Client: The target is a DUF985 domain-containing protein from Ignavibacteriota: MKAEDWKKKLDLTPHPEGGYFKEVYRSNDFIKREGLPERYKSSRVFGTSIYFLLEGNQFSTFHKLESDETWHFYDGCSITIHMINQNGDYSFVRLGKSDDENEVLQFTIPRNTWFAAAPDNSESFSLVGCSVYPGFDFEDFKMGNQKELTEFFPQHQSLIKKFTKG

The starting binder is an antibody Fv: VH: EVQLVQSGAEVKKPGSSVKVSCKASGGTLSSILVSWVRQAPGQGLEWMGGYYRSFMSANYAQKFQGRVTITADESTSTAYMELSSLRSEDTAVYYCAREGDGDDDDDDDDDGPREYWGQGTLVTVSS VL: DIQMTQSPSSLSASVGDRVTITCRASQSSFHKLNWYQQKPGKAPKLLIYDMSSLQSGVPSRFSGSGSGTDFTLTISSLQPEDFATYYCQQYLWFVFTFGQGTKLEIK

Here is the predicted structure of the unmutated complex.
């Protein structure tokens, strides 16, 4: 299937970070603020999941969450997740179906990690599932500003310029 | 105490644009979301869009997509809403609303959202 | 956009009455629902957030309940200052939506 076929089949819509998404699960149960770690400012559902699609010419802009997020590879070409932890250390992971030891089917990005992603083939696409625990809330999301991130991590200036909008 | 002060009332002709400002005073500009909400005479509230600090961008209700632009200038603690191609149906009071970041408001007796509303700006569109 | 439908559009009641206002979402907004009160010439005031949590300074006679798509605001014993227009608002994702409002009038 091509990217356009998935967008129609899954009813995907544009996401502010880049690419296309659809929320397909949100828990009916929630945890009140008092039962959550102090970093959360309001209640949260137990979990959420989305479909997320990046075309080969797109990227997920560097962003950070207050919660862990698991990515599951579904279709297309392999996708690389680029990570900068709060100490400024770079690491990456590739999601894909090959038996390359460096490709995995799923990976959980720890909270408080700046991360970006792009398909490894600019003429293809990557379809993944993303799950967040406790569930996604825009209060927990911060998109990276190029100037601010470069000031925080000057050693990663080239990477940051590639995966931010400015 | 944080207060939101909006620009004054405006009278506009059909086809023109209006830009309404909303300035925070009495504190720092530390808002998760700045929303714009309008209310036509005798009608209900309509959410137009919001500027989300975490995305450094705005999202709009489908009805206003393509006609509204919402921006924020954190250096002046001012948000703006510009509505183009005005029609008589756009006659309304326009409100800004901010959801505050709890860190800046530091009020320990309130565990609910810190929400602030401007006084409203009447925009009249008449030929 | 998720559509929010309030019922009734208007309501006449007496001081001391129990009043119930309902709101239905076209898709589940889960617990991401607010209730607002608005008096003539004033900006809206938040009453209930997260479906059932009472905002600071709001009297305990106000309560919210619901599930997924169906939400209820209840005033257990109506007071003179409660005559106003009430709005629900969903805020699940990037686009918020108000209900059309329920005008509560003195009988």
């Amino acid at each position: 299937m091509k990217a356009e076929d998935w967008k129609k089949k899954l009813d995907l819509t544009p996401h502010p970070e880049g690419g296309y998404f659809k929320e397909v699960y949100r828990s009916n149960d929630f945890i009140k603020r008092e039962g959550l770690p102090e970093r959360y400012k309001s209640s949260r559902v137990f979990g959420t999941s989305i479909y997320f699609l990046l075309e080969g010419n797109q990227f997920s802009t560097f962003h950070k969450l207050e919660s862990d997020e698991t990515w599951h590879f579904y279709d297309g070409c392999s996708i690389t997740i680029h990570m900068i932890n709060q100490n400024g250390d770079y690491s990456f992971v590739r999601l894909g179906k090959s038996d390359d030891e460096n490709e995995v089917l799923q990976f959980t990005i720890p909270r408080n990690t700046w991360f970006a992603a792009a398909p490894d083939n600019s003429e293809s696409f990557s379809l993944v599932g993303c799950s967040v625990y406790p569930g996604f809330d825009f209060e927990d999301f911060k998109m990276g500003n190029q100037k601010e991130l470069t000031e925080f991590f000057p050693q990663h200036q080239s990477l940051i310029k590639k995966f931010t909008k400015g | 105490e944080v207060q939101l002060v909006q620009s004054g009332a405006e009278v506009k002709k059909p086809g023109s644009s209006v830009k309404v400002s909303c300035k925070a005073s009495g504190g720092t500009l530390s808002s998760i979301l700045v929303s714009w909400v309008r209310q036509a005479p005798g009608q209900g509230l309509e959410w137009m869009g919001g500027y989300y600090r975490s995305f450094m961008s705005a999202n709009y209700a489908q009805k206003f997509q393509g006609r509204v632009t919402i921006t924020a200038d954190e250096s002046t603690s001012t948000a703006y809403m510009e509505l183009s191609s005005l029609r008589s149906e756009d006659t309304a009071v326009y409100y800004c609303a901010r959801e505050g970041d709890g860190d800046d408001d530091d009020d320990d007796d309130d565990d609910g959202p810190r929400e602030y509303w401007g006084q409203g700006t009447l925009v009249t569109v008449s030929s | 956009d998720i559509q929010m439908t309030q019922s009734p559009s208007s309501l006449s009641a007496s001081v001391g009455d129990r009043v119930t206002i309902t709101c239905r979402a076209s898709q589940s907004s889960f617990h991401k629902l607010n209730w607002y009160q608005q008096k003539p010439g004033k900006a809206p005031k938040l009453l209930i957030y997260d479906m059932s949590s009472l905002q600071s300074g709001v009297p305990s006679r106000f309560s919210g309940s619901g599930s997924g798509t169906d939400f209820t605001l209840t005033i257990s014993s109506l007071q003179p200052e409660d005559f106003a227009t009430y709005y629900c608002q969903q805020y699940l994702w990037f686009v918020f939506t108000f209900g059309q409002g329920t005008k509560l009038e003195i009988k």

What is the site like?

Consultant: It combines a hydrophobic group, including Pro16, Phe136, Phe138, Phe141 and Met143, with polar residues such as Arg26, Ser42, Ser43, Arg44, Asp137 and Glu139. Target residues have no prefix, H: and L: mark the antibody's heavy and light chains, and numbering is sequential along each chain. All structures and binding effects here are predictions, and none should be taken as an experimental result.

Client: The first swap is L:K32R, in CDR-L1. What does the lysine touch, and what happens?

Consultant: The starting design has no reliable placement, so the lysine's contacts are unknown. The variant is far superior by the score and becomes the parent, the design that further swaps build on. A pose emerges with L:Arg32 against Arg26, despite their like charges. Arginine's flat guanidinium group can stack in a way that lysine's amine cannot, which may help.

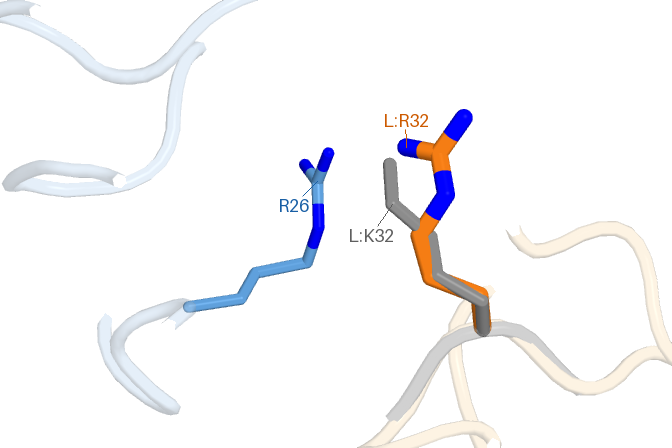
L:K32R beside target Arg26, with the old binder laid onto the new pose, the old side chain gray, the new one orange and the target blue. Each close-up shows one of several predicted models, with close polar atoms joined by dashes; the text counts only contacts that most of the models share.

Client: What about H:F55Y, in CDR-H2?

Consultant: H:Phe55 sits against His15, Pro16, Phe138, Phe141 and Met143. Tyrosine is expected to reduce affinity sharply, so the parent stays. The variant has no dependable pose, possibly because the added hydroxyl is costly to bury among mostly nonpolar neighbours.

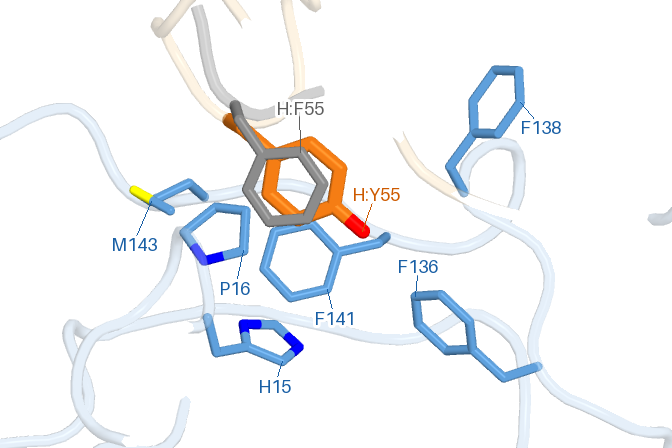
H:F55Y among target His15, Pro16, Phe136, Phe138, Phe141 and Met143.

Client: And H:R114K, in CDR-H3?

Consultant: H:Arg114 makes no lasting contact with the target. By the score, lysine is far inferior, and arginine is retained. The antibody can no longer be placed with confidence. Interface contacts don't explain this, though the arginine might support the shape of its own loop.

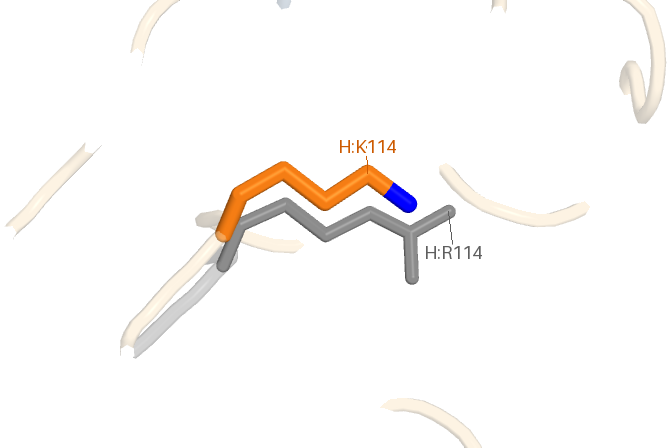
H:R114K, with no target residue near enough to draw.

Client: How does H:S54N fare in CDR-H2?

Consultant: H:Ser54 hydrogen-bonds to the backbone of Phe138 and Phe141, rests against Phe141, and forms a backbone-to-backbone bond with Met143. The swap is expected to enhance affinity and is carried forward. H:Asn54 keeps the Phe141 and Met143 interactions but lacks the Phe138 bond here, while H:Phe55 trades contact with Met143 for Phe136. The amide may fit this stretch of backbone better, although the contacts show no obvious gain.

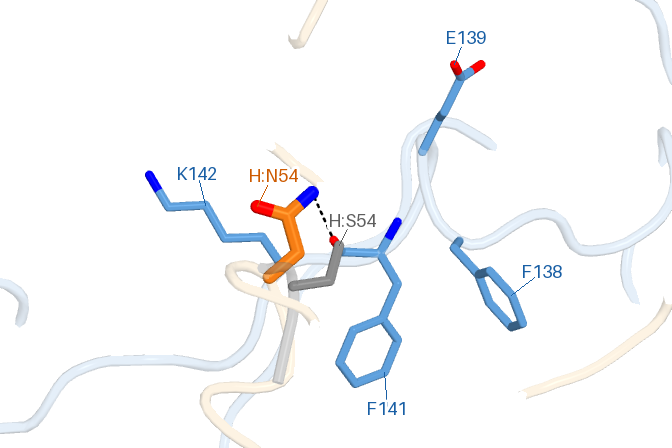
H:S54N near target Phe138, Glu139, Phe141 and Lys142.

Client: Suppose that position changes again, with H:N54W?

Consultant: The asparagine lies against Phe141 and bonds to the backbone there and at Met143. Tryptophan comes out far inferior by the score, so H:Asn54 remains. No convincing pose is left. A position that accepts serine and asparagine probably lacks room for an indole ring.

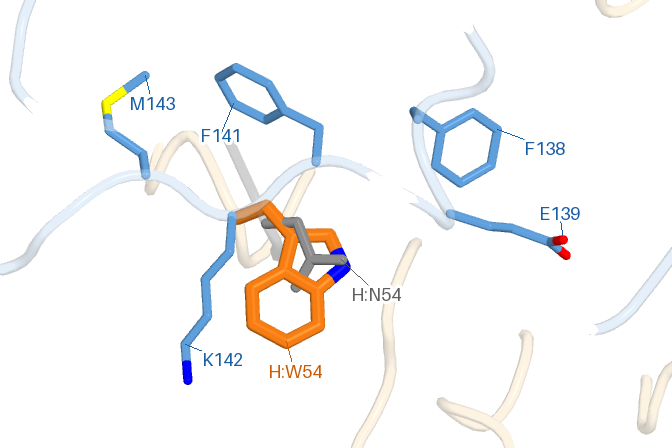
H:N54W with target Phe138, Glu139, Phe141, Lys142 and Met143.

Client: What does H:F55P do?

Consultant: In this parent, H:Phe55 touches Pro16, Phe136, Phe138 and Phe141. Proline is expected to reduce affinity greatly and is dropped. The placement becomes uncertain. Proline removes the aromatic ring and constrains the backbone, and either could be responsible.

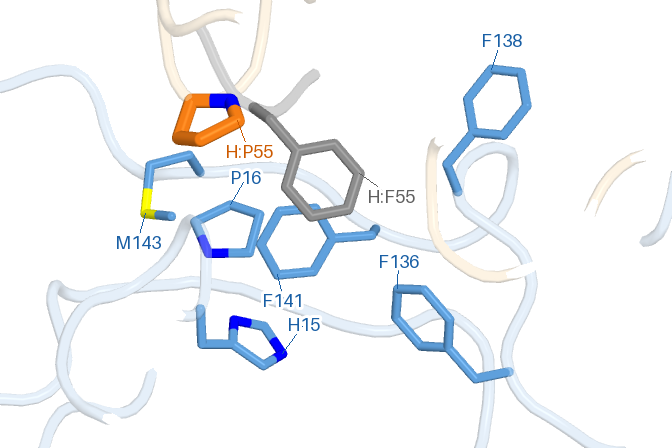
H:F55P amid target His15, Pro16, Phe136, Phe138, Phe141 and Met143.

Client: And H:E99Y, in CDR-H3?

Consultant: H:Glu99 has no consistent partner on the target. This variant is superior by the score and becomes the parent. H:Tyr99 lies against Phe138 and Glu139 and hydrogen-bonds to Glu139. Elsewhere, L:Asp50 gains a bond to the Ser43 backbone, L:Met51 meets target Phe30 and L:Phe96 meets Phe138, while H:Asn54 stops resting on Phe141. Tyrosine plausibly suits this spot by offering a ring to the phenylalanine and a hydrogen-bond donor to the glutamate, while removing a negative charge.

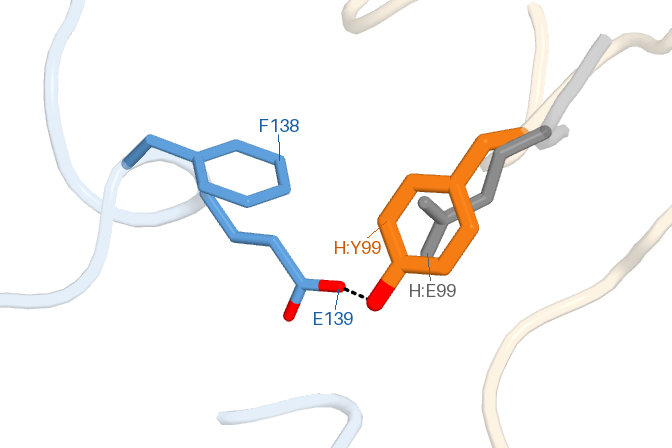
H:E99Y beside target Phe138 and Glu139.

Client: Further along that loop, what about H:D107E?

Consultant: H:Asp107 has no persistent target contact. The score is essentially unchanged, and the parent stands. Glutamate finds no partner either, so its extra length seems to matter little.

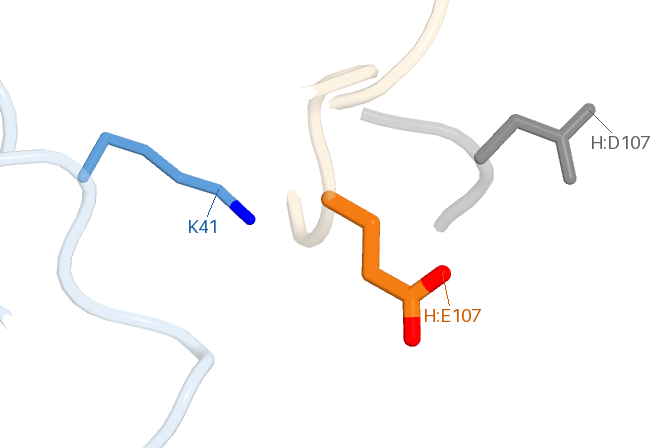
H:D107E near target Lys41, with the old binder laid onto the new pose.

Client: And H:P113I, also in CDR-H3?

Consultant: H:Pro113 doesn't engage the target in any sustained way. Isoleucine is inferior by the score and is not kept. It makes no stable contact itself, but the bonds from H:Asn54 to the Phe138 backbone and from L:Asp50 to the Ser43 backbone, both present in this parent, disappear. H:Asn54 does settle against Phe141 again. Proline's rigidity may help position the surrounding loops.

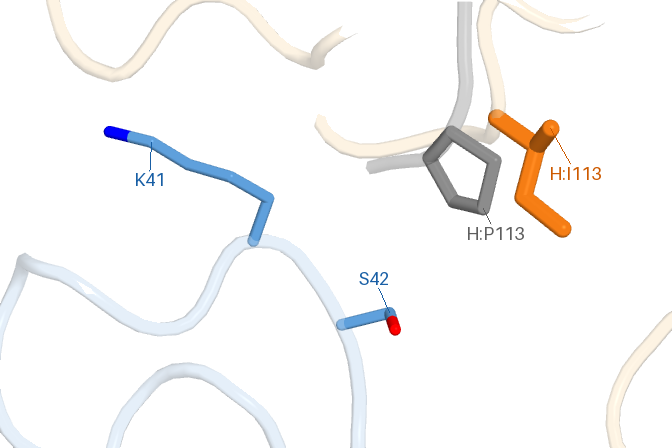
H:P113I with target Lys41 and Ser42.

Client: What happens when H:F55Y is made in the current parent?

Consultant: H:Phe55 now contacts Pro16, Phe138 and Phe141. The variant is again far inferior by the score, so phenylalanine stays. This time a pose holds and tyrosine touches the same residues, while L:Phe30 loses contact with Asn28. That hardly accounts for so large a drop, but the result in both parents suggests that this patch tolerates the hydroxyl poorly.

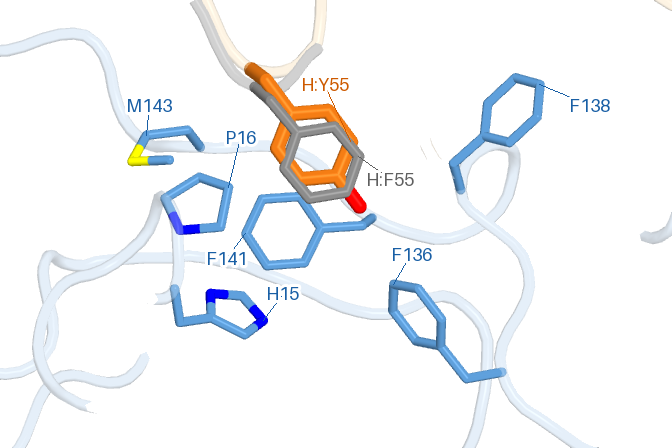
H:F55Y in the current parent, with target His15, Pro16, Phe136, Phe138, Phe141 and Met143.

Client: Back in the light chain, how about L:R32E?

Consultant: L:Arg32 now forms a salt bridge with Asp137 and hydrogen-bonds to Ser42 and the Ser43 backbone, close to the like-charged Arg44. Glutamate is expected to reduce affinity, and the parent is retained. L:Glu32 loses those bonds and puts a negative charge near Asp137, which likely explains the decline. H:Asn54 also loses its Phe138 bond, and L:Leu92 leaves Arg26. New contacts from H:Leu33 and L:Tyr91 to Phe138, and from H:Asn54 to Lys142, apparently don't compensate.

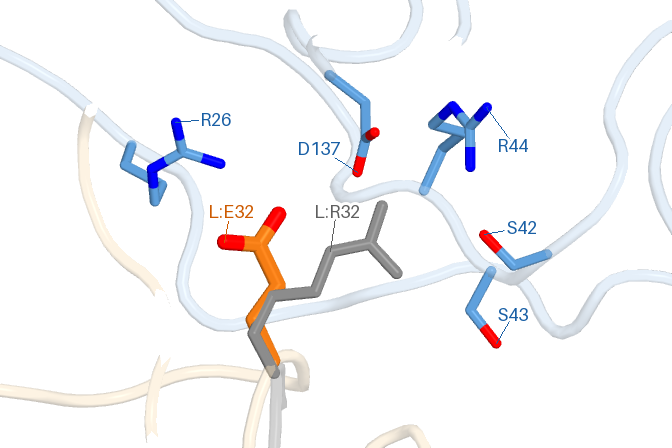
L:R32E among target Arg26, Ser42, Ser43, Arg44 and Asp137.

Client: What of H:D108E, in CDR-H3?

Consultant: H:Asp108 lacks a regular target partner. Predicted affinity stays about level, so the swap is not adopted. Glutamate is equally unengaged, suggesting that either acid serves here.

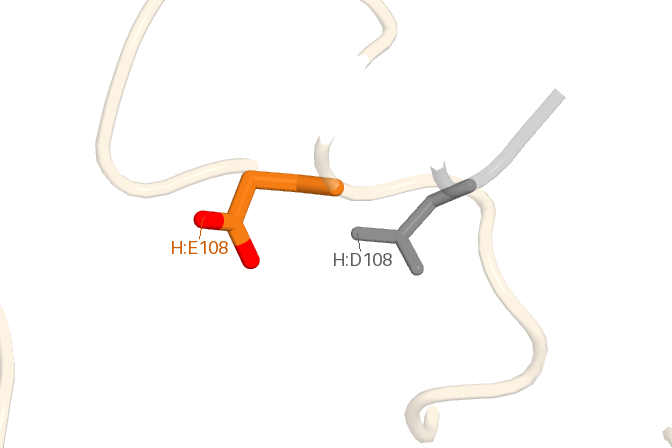
H:D108E, with no target residue within drawing range.

Client: And L:R32W?

Consultant: That replaces the arginine bonded to Ser42, Ser43 and Asp137. By the score the variant is far inferior, and L:Arg32 stays. The antibody shifts, with tryptophan lying against Arg26. L:Phe30 moves from Ser27 and Asn28 to Glu23, L:His31 loses its Ser43 bond, and L:Gln27 bonds to Lys22. Since lysine, glutamate and tryptophan all trail arginine, neither positive charge nor a flat surface seems sufficient alone. Arginine combines both with reach and several hydrogen-bond donors.

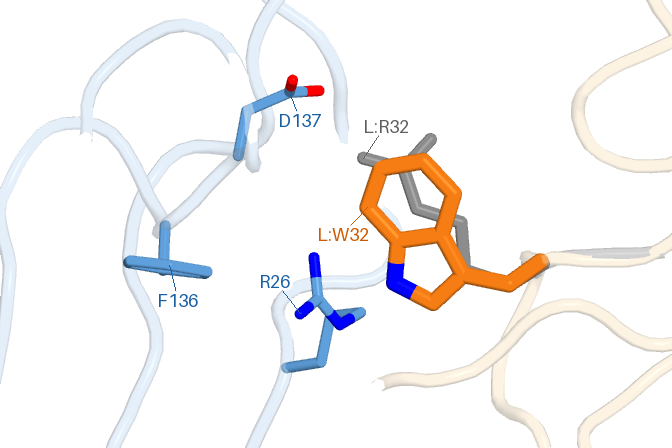
L:R32W with target Arg26, Phe136 and Asp137, the old binder laid onto the new pose.

Client: Next door, what does L:H31Y do?

Consultant: L:His31 touches target Phe30 and hydrogen-bonds to Ser43. The variant is about equal by the score, so the parent continues. Tyrosine holds no steady contact, and the contacts of L:Phe30 with Ser27 and L:Leu92 with Arg26 go too. However, L:Arg32 gains a salt bridge with Glu139, H:Leu33 reaches Phe138 and H:Asp101 reaches Lys41. The gains and losses may cancel.

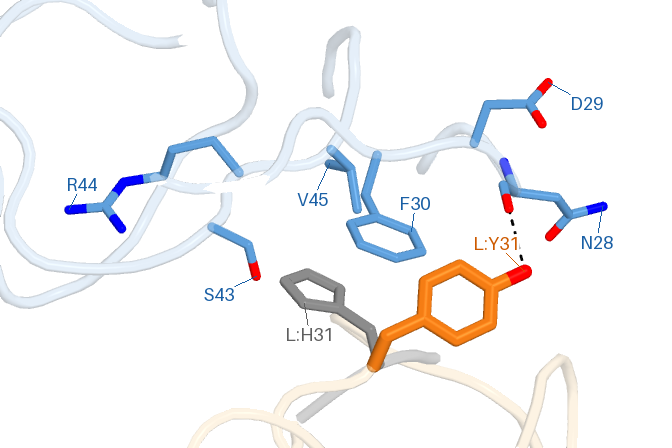
L:H31Y near target Asn28, Asp29, Phe30, Ser43, Arg44 and Val45.

Client: How does H:I32K fare, in CDR-H1?

Consultant: H:Ile32 rests on Phe138 and Glu139. Lysine is expected to reduce affinity substantially and is set aside. It finds no stable partner, not even Glu139, and the pose moves. L:Asp50 loses its Ser43 backbone bond, L:Met51 leaves target Phe30, and L:Phe96 leaves Phe138. Nonpolar contact with Phe138 probably matters more here than a possible charge pair.

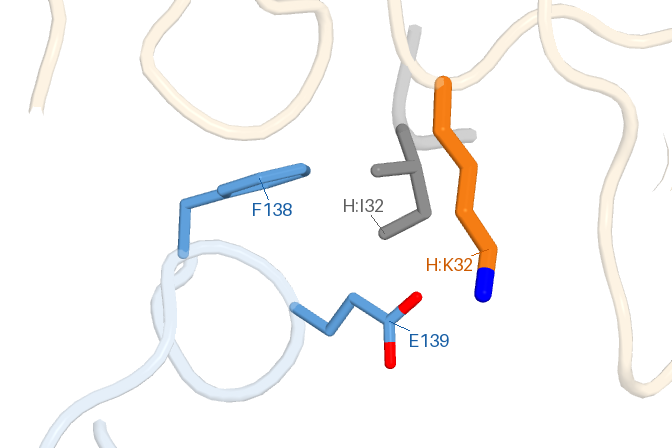
H:I32K beside target Phe138 and Glu139.

Client: Which design is best overall?

Consultant: The one carrying L:K32R, H:S54N and H:E99Y. It is far superior to the start by the score, and its interface is predicted with confidence: VH: EVQLVQSGAEVKKPGSSVKVSCKASGGTLSSILVSWVRQAPGQGLEWMGGYYRNFMSANYAQKFQGRVTITADESTSTAYMELSSLRSEDTAVYYCARYGDGDDDDDDDDDGPREYWGQGTLVTVSS VL: DIQMTQSPSSLSASVGDRVTITCRASQSSFHRLNWYQQKPGKAPKLLIYDMSSLQSGVPSRFSGSGSGTDFTLTISSLQPEDFATYYCQQYLWFVFTFGQGTKLEIK

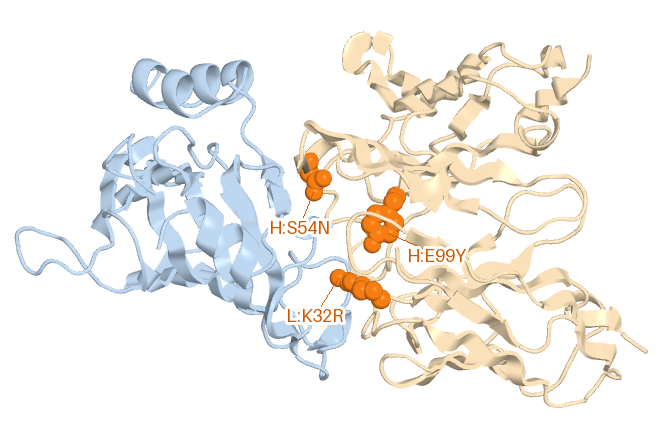
The whole final complex, with the target pale blue, the binder pale orange and the side chains that differ from the start as orange spheres.

Client: So what does this target want from a binder?

Consultant: The predictions favor surrounding Phe138 with nonpolar and aromatic side chains: H:Ile32, H:Tyr52, H:Phe55, L:Phe96 and H:Tyr99, which also bonds to Glu139. They favor a compact polar residue at H:54, preferably asparagine, to follow the target backbone, and arginine at L:32 to engage Ser42, Ser43 and Asp137.

The modelled interface also includes L:Asp50 at Ser43, L:Trp93 against Phe21, Glu23 and Phe136, L:Phe30 and L:Leu92 at Arg26, L:Met51 at target Phe30, and H:Met56 at Met143. No swap tests these, nor H:Tyr52 or L:Phe96. Glutamate at H:107 or H:108 and tyrosine at L:31 make little difference.

The predictions argue against tyrosine or proline at H:55, tryptophan's bulk at H:54, lysine at H:32, and glutamate or tryptophan at L:32. They also favor keeping H:Pro113 and H:Arg114, which appear to matter even without a steady hold on the target.